# Tuning a nanobody against a bacterial PDZ domain

The target is a bacterial PDZ domain-containing protein, possibly shown here as just one of its domains.

Target sequence: MAIAVDKLSAKPEFTKIVAQSNEGKSMGSVKVYVGTIPDYSYSGSGMKISGVKEGGPAEKGGLKAEDIIIKFGENEVKDIYGYMYAMSGYKPGDEVVVIVLRNNEEVPLNITLGSR

Starting nanobody (VHH): QVQLQESGGGLVQAGGSLRLSCTTSGLTSGLMSLSWFRQAPGEEREFVGAIHMIEDHTDYADSVKGRFTISRDNAKNTFYLQMNSLKTEDTAVYYCAADIRPRNPRTGLADYWGQGTQVTVSS

This is the structural model for those sequences.
Amino acid sequence: MAIAVDKLSAKPEFTKIVAQSNEGKSMGSVKVYVGTIPDYSYSGSGMKISGVKEGGPAEKGGLKAEDIIIKFGENEVKDIYGYMYAMSGYKPGDEVVVIVLRNNEEVPLNITLGSR
Amino acid sequence: QVQLQESGGGLVQAGGSLRLSCTTSGLTSGLMSLSWFRQAPGEEREFVGAIHMIEDHTDYADSVKGRFTISRDNAKNTFYLQMNSLKTEDTAVYYCAADIRPRNPRTGLADYWGQGTQVTVSS
Repeated sequence: MAIAVDKLSAKPEFTKIVAQSNEGKSMGSVKVYVGTIPDYSYSGSGMKISGVKEGGPAEKGGLKAEDIIIKFGENEVKDIYGYMYAMSGYKPGDEVVVIVLRNNEEVPLNITLGSR
Repeated sequence: QVQLQESGGGLVQAGGSLRLSCTTSGLTSGLMSLSWFRQAPGEEREFVGAIHMIEDHTDYADSVKGRFTISRDNAKNTFYLQMNSLKTEDTAVYYCAADIRPRNPRTGLADYWGQGTQVTVSS
């Protein structure tokens, strides 16, 4: 067994994800698809993406590699947990405004959510 | 108390197929990724592939890409590693590993590990 000697970069926020059963915010009931590819090496605020899935909602809505998602609809996005939580509040077909940091500027993007 | 239990290992001829299972328990919520690693005798543990809970993105080592597929069955709390076109160099003990924190699964610094299941590919 490997000893986990790792920096704790996002640990406090995961307790929100351990929320109780049968909330529509859990991964088990979420059918929404955006098509982002997270950059797990990013340790700042927000969720940086390394790219988007070809032909998916993110690409069609104008999300690009190196964007840092900071808001998804009415939800602030502080990390990947916040992003996953925000998605759980929506349904396929919903339109949502996603705010990213791109070249140090806030850019609002209108995304039509898909299904998985 | 989180537990991961691999199963489905065994002896298979080169060119054959095998499906491994990783049954999870105690992961009430908060799983970020489930990954597979393997270790042959005298070798370092090697990343095989992962499925991320965010939108079910998958990532595979180059050596297995196109031959191995990771999938999940949420109703059974089980993840699968489908291994096709097996080669003798795929012989190893296979481990599943779970991360509850955002990190790159390729690092091998997973939060929880299974006990392993032996896969032997004969020529």

The site combines the target's loop residues V32 to G35, Y40 and R116, strand residues T36 to P38 and M47, and a helical face carrying I80, Y81, Y83, M84 and M87. The nanobody initially meets it with M32 from CDR1, H52 and I54 to H57 from CDR2, and I100 and P102 from CDR3. Numbering runs sequentially along each chain, without an antibody scheme.

All structures and binding changes here are computed, and none is measured in the lab. Each round mutates the current lead, the best design so far, and is judged against it.

Round 1. Should S29P/E55N be avoided, going by the prediction? Yes, predicted binding drops sharply. In CDR2, E55 hydrogen-bonds to the target's backbone at V34, G35 and T36, while S29 in CDR1 has no steady contact. The variant has no reliable pose. An amide may be a poor substitute for a charged hydrogen-bond acceptor, though proline could also distort CDR1.

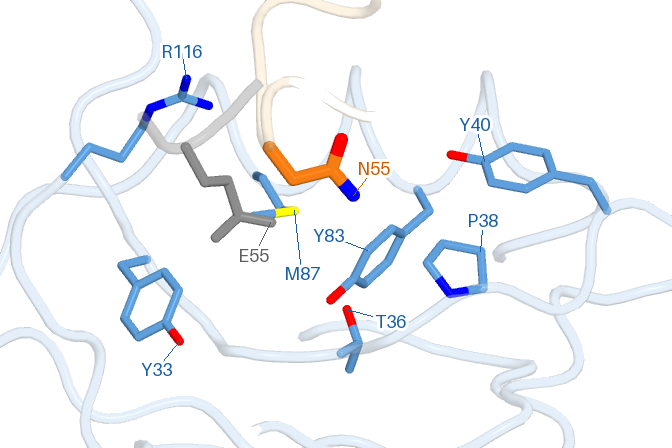
E55N near target T36, Y83 and R116, with the old side chain gray, the new one orange and target residues blue. Each close-up shows one of several predicted models, with close polar atoms joined by dashes; the description keeps to bonds found in a majority of the models.

Round 2. Could you say whether S29Y/D56Y is likely to hurt the interaction? No, the predicted interaction stays about the same. The pose shifts, and Y29 finds the target's A19. In CDR2, Y56 still lies against the target's R116 but lacks the salt bridge of D56. New packing may offset that loss, and the starting design remains the current lead.

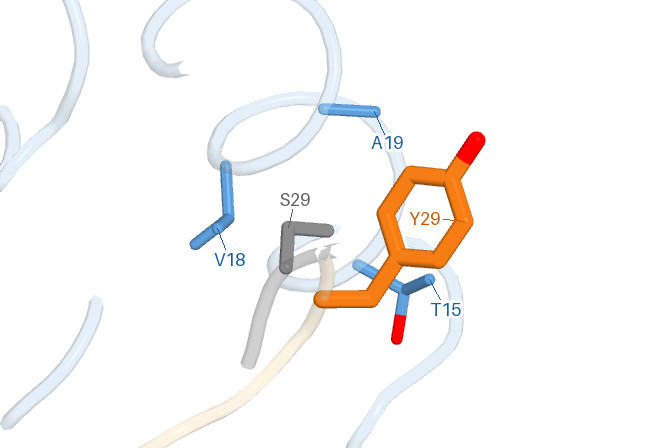
S29Y near target T15, V18 and A19, with the old binder laid onto the new pose.

Round 3. Does the T28I/D56S variant gain or lose predicted affinity? It loses affinity in the model, and its placement becomes uncertain. T28 in CDR1 has no steady contact to give up, which casts suspicion on position 56. Serine offers the target's R116 neither the charge of aspartate nor the broad face of tyrosine.

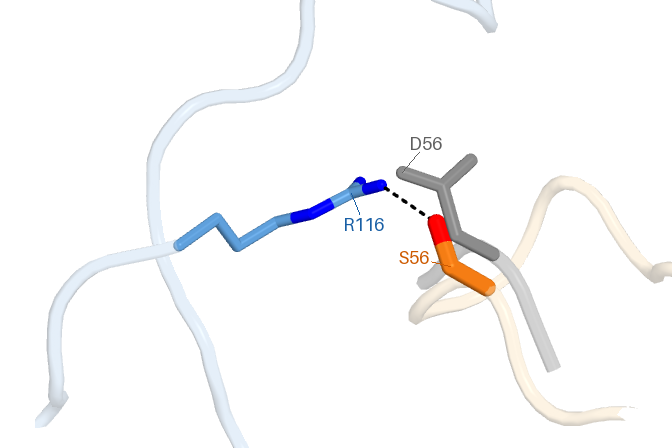
D56S beside target R116.

Round 4. Up, down or flat: predicted binding after S29L/P102M? Down. P102 in CDR3 rests on the target's helix at I80 and Y81, whereas S29 is free of steady contact. No dependable pose emerges. Methionine is also hydrophobic, so the loss might reflect the missing rigidity of proline, but S29L could contribute.

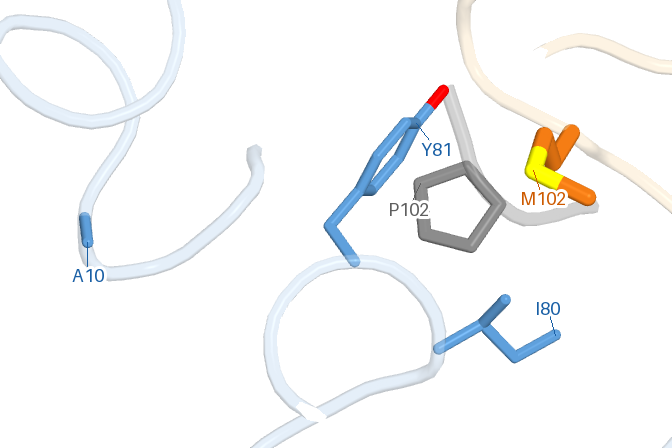
P102M near target A10, I80 and Y81.

Round 5. Would E55V/H57V be expected to bind more weakly or more strongly? More weakly, the model suggests, and it cannot place the variant with confidence. Both original CDR2 side chains hydrogen-bond to the target's T36 backbone, and H57 also leans on the target's K53. Valine side chains cannot form such bonds, a plausible reason for the decline.

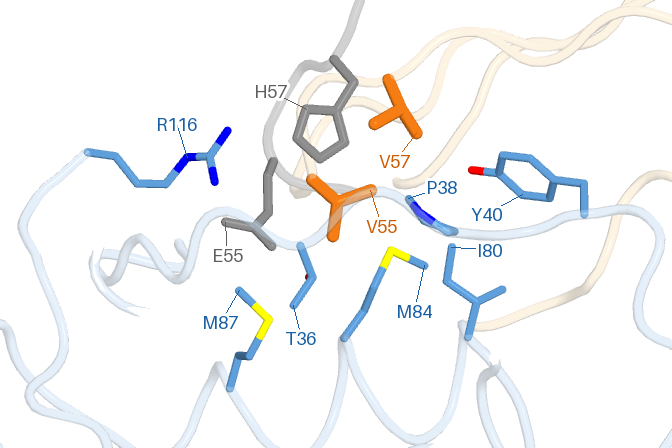
E55V and H57V near target T36, P38, Y40 and R116.

Round 6. Do the predictions argue against H57Y/R101K? Yes, computed binding falls and the pose is unresolved. Tyrosine is larger than H57 and may not reproduce its hydrogen bond to the target's T36 in this setting. R101 in CDR3 only grazes the target's L8 and Y81, but its replacement cannot be cleared of blame.

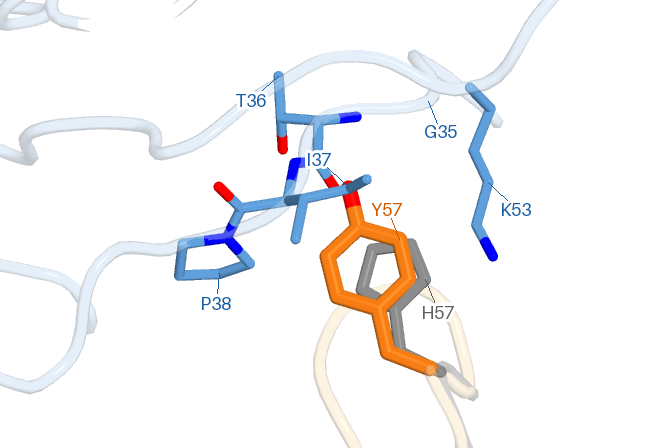
H57Y near target T36, I37 and K53, with the variant laid onto the earlier design's pose.

Round 7. Is G30H/H57Y likely to hurt the interaction? Yes, it is predicted to, again without a trustworthy pose. G30 in CDR1 makes no steady contact, although glycine can matter to a loop's shape. Seeing H57Y fare poorly with a different partner suggests that it does not suit the starting design, without isolating its effect.

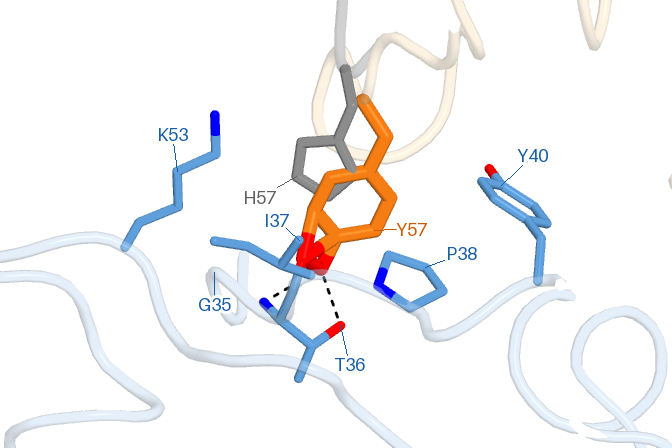
H57Y near target G35, T36, I37, P38 and K53.

Round 8. Is affinity expected to rise or fall with E55L/R103D? Predicted affinity falls, and no clear pose is found. Leucine might imitate the packing of E55 on the target's V34 and M87, but not its side-chain hydrogen bonds, which probably matter more. R103D also reverses a CDR3 charge, at a residue that just brushes the target's Y40.

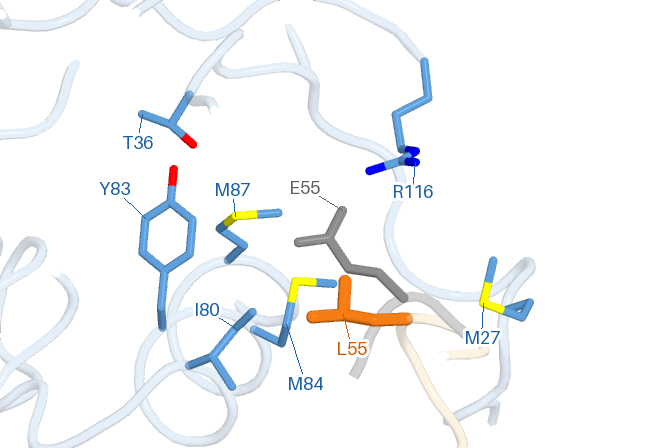
E55L near target T36, Y83, M87 and R116.

Round 9. Up, down or flat: modelled binding after S29T/P102R? Down, with an uncertain pose. S29T is a mild change at a position without steady contact. P102R is the likelier cause, since it puts a long, charged side chain where a compact ring meets the target's I80 and Y81.

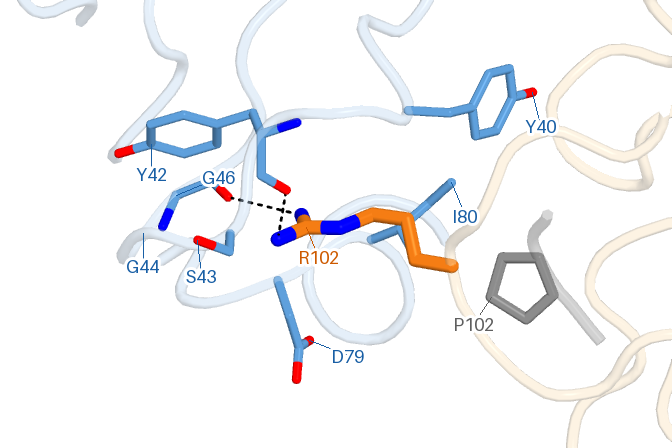
P102R near target Y40, D79 and I80.

Round 10. Would I54Y/L109N be predicted to bind more weakly or more strongly? Probably neither; it comes out roughly equal and is not kept. I54 in CDR2 nestles among the target's P38, M47, I80, Y83 and M84. Tyrosine retains most of this packing and adds hydrogen bonds to T36 and Y83. However, the pose shifts, and binder H52 loses its hydrogen bond to target Y40 while binder M32 leaves target M84, so gains and losses may cancel. Position 109 in CDR3 has no steady contact either way.

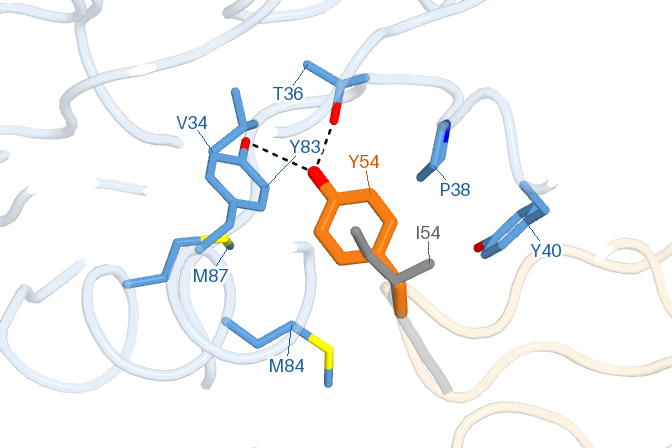
I54Y near target T36, P38, Y83 and M84, with the old binder laid onto the new pose.

Round 11. Should M53E/E55D be avoided, according to the model? No, it boosts predicted binding, and both mutations enter the current lead. M53 in CDR2 scarcely reaches the target's M84, whereas E53 packs against it and gains a salt bridge and a backbone hydrogen bond to R116. D55 preserves the hydrogen bonds to the target's V34, G35 and T36, suggesting that the carboxylate matters more than its reach. As the pose adjusts, binder H57 settles on target I37 and binder P102 on target Y40. Neither mutation can take the credit alone.

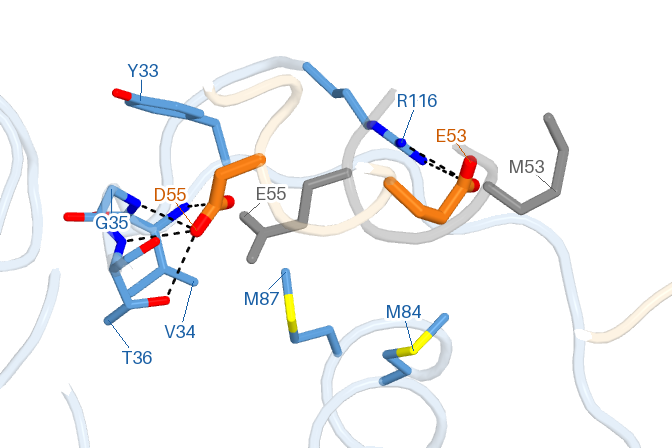
E55D and M53E near target V34, G35, T36, M84 and R116.

Round 12. Is L31Y/N104R likely to harm the interaction? Yes, the predicted harm is large, and the model settles on no pose. L31 in CDR1 only skims the target's M84, as N104 in CDR3 does Y40. Such light contacts do not explain the result, though larger side chains might disturb the loops.

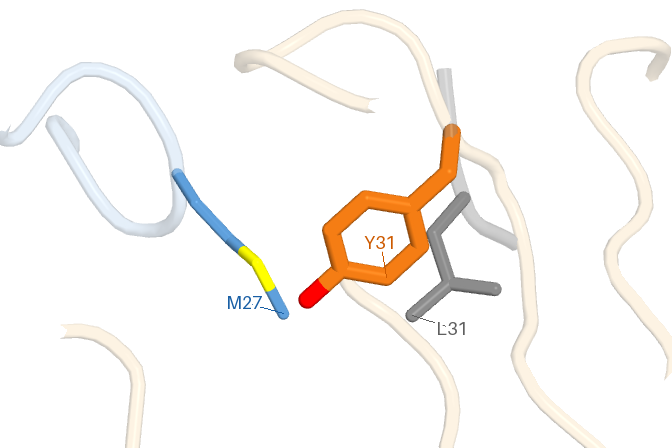
L31Y near target M27.

Round 13. Does E53G/H57F gain or lose affinity in the prediction? It loses a great deal of predicted affinity. In a shifted pose, F57 packs on the target's I37 just as H57 does. G53 keeps the backbone hydrogen bond to the target's R116 but gives up the salt bridge and the packing on M84. Removing that side chain, and perhaps loosening CDR2, seems the likelier cause.

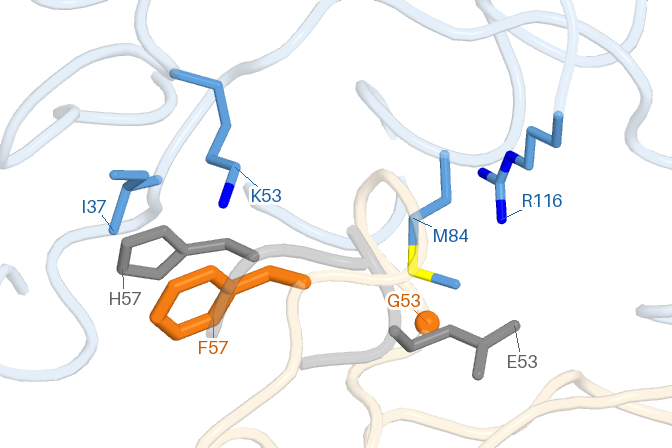
E53G and H57F near target I37, K53, M84 and R116.

Round 14. Up, down or flat: computed binding after H57W/P102R? Far down, with no credible pose. P102 now touches the target's Y40, I80 and Y81, and arginine again appears a poor replacement. Tryptophan may also be too bulky where H57 meets the target's I37, but the two effects cannot be separated.

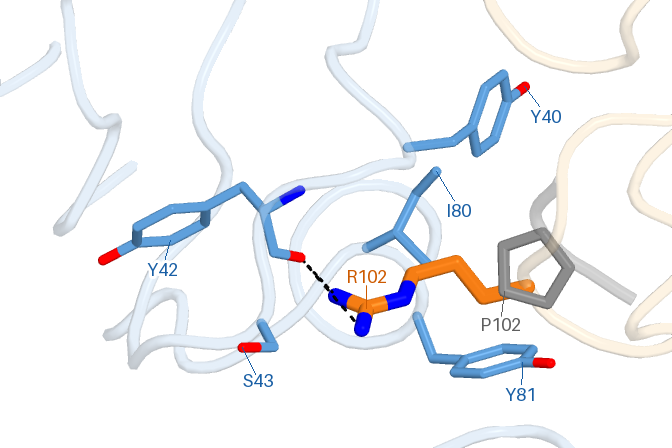
P102R near target Y40, I80 and Y81.

Round 15. Would E53Y/R103D be expected to bind more weakly or more strongly? Much more weakly, by prediction, and its position on the target is unclear. Tyrosine cannot make the salt bridge from E53 to the target's R116 and may crowd the space by M84. R103 has only a glancing contact with target Y40, yet R103D also features in the loss of round 8 and may share responsibility.

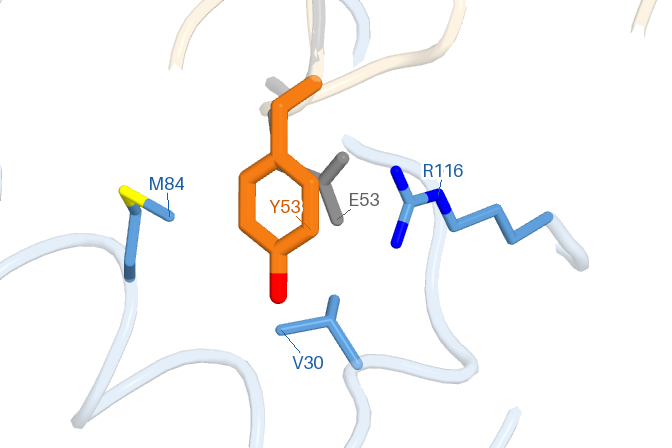
E53Y near target V30, M84 and R116, with the variant laid onto the earlier design's pose.

Round 16. Do the predictions advise avoiding H57Y/I100T? No, predicted binding improves, and both mutations join the current lead. Y57 packs on the target's I37 as histidine does, and position 100 in CDR3 only brushes the target's Y81 before and after. The pose moves, but these contacts do not explain the gain. The contrast with rounds 6 and 7 suggests that tyrosine's value depends on context: here, the histidine it replaces is already packing on I37 rather than bonding to T36.

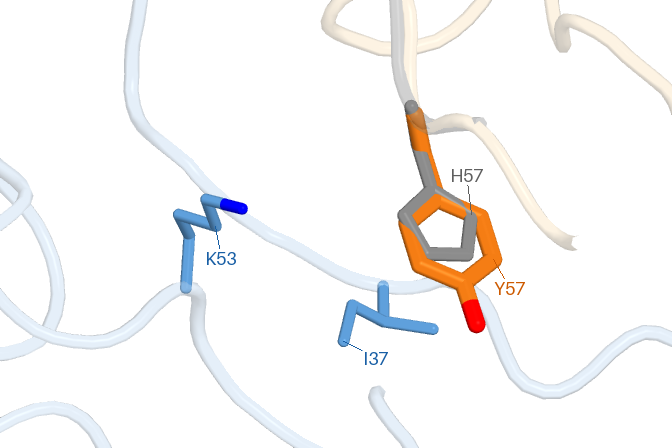
H57Y near target I37 and K53.

Round 17. Could you say whether H52Y/E53Q is likely to hurt the interaction? No, it is predicted to help, and the variant becomes the current lead. Y52 in CDR2 gives up the histidine's hydrogen bond to the target's Y40 but packs on both Y40 and P38. E53, by now paired with the target's K31, loses that salt bridge on becoming glutamine, while keeping its backbone hydrogen bond to R116. In the new pose, binder residues M32, Q53 and I54 all gain backbone hydrogen bonds to target Y40. This closer embrace of Y40 plausibly outweighs the lost bonds, though the two mutations are not tested apart.

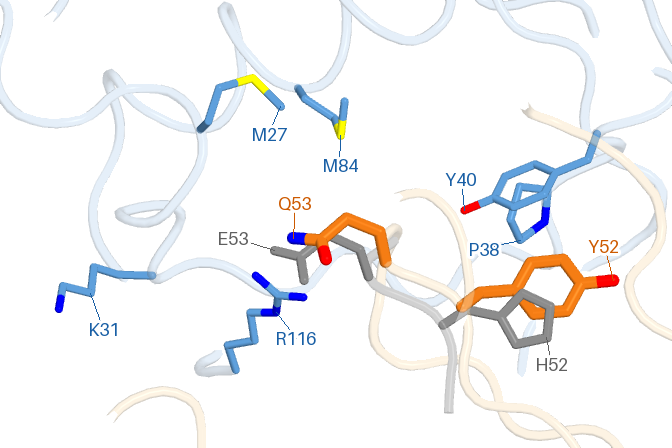
E53Q and H52Y near target K31, P38, Y40 and R116.

Round 18. Does S33T/Y57W gain or lose predicted affinity? The model predicts a heavy loss and offers no firm pose. Y57 lies on the target's I37 and P38, where a double ring may not fit, consistent with round 14. S33 in CDR1 is only lightly in touch with the target's Y40, but threonine's extra methyl group could also interfere.

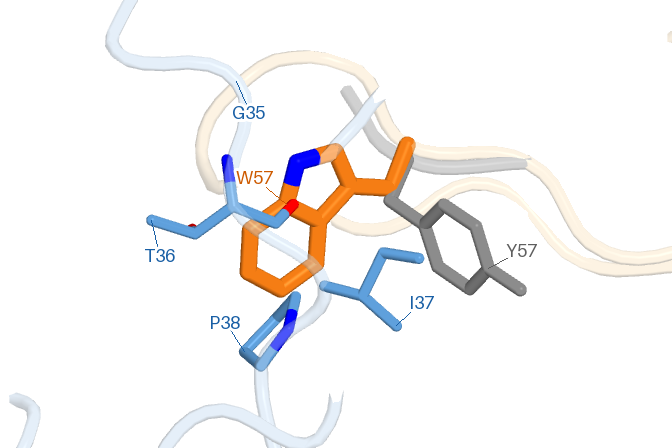
Y57W near target G35, T36, I37 and P38, with the variant laid onto the earlier design's pose.

The best design overall comes from round 17 and carries H52Y/M53Q/E55D/H57Y/I100T. Its modelled interface is confident, and it is predicted to bind far better than the start.

Final sequence: QVQLQESGGGLVQAGGSLRLSCTTSGLTSGLMSLSWFRQAPGEEREFVGAIYQIDDYTDYADSVKGRFTISRDNAKNTFYLQMNSLKTEDTAVYYCAADTRPRNPRTGLADYWGQGTQVTVSS

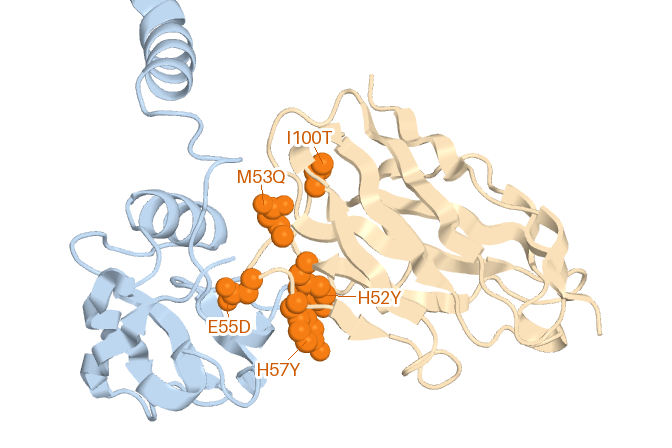
The whole final complex, with the target pale blue, the binder pale orange and the side chains that differ from the start as orange spheres.

For this target, the predictions favor an interface carried mainly by CDR2. Binder position 55 suits a carboxylate, aspartate in the best design, facing the target's backbone from V34 to T36. Position 54 needs hydrophobic bulk against the target's P38, I80, Y83 and M84, with isoleucine retained and tyrosine tolerated. Tyrosines at 52 and 57 cover the target's I37, P38 and Y40, although Y57 appears in an improvement only after CDR2 is remodelled. Position 53 does well with glutamine or glutamate, its backbone bonded to the target's R116, and D56 supplies a salt bridge to that same arginine. From the flanking loops, M32 and P102 pack on the target's Y40 and I80.

The predictions disfavor uncharged residues at binder position 55, glycine or tyrosine at 53, serine at 56, tryptophan at 57, aspartate at 103 and replacement of P102. Because every round changes a pair of residues, these cautions are inferences, firmest where the loss recurs with different partners.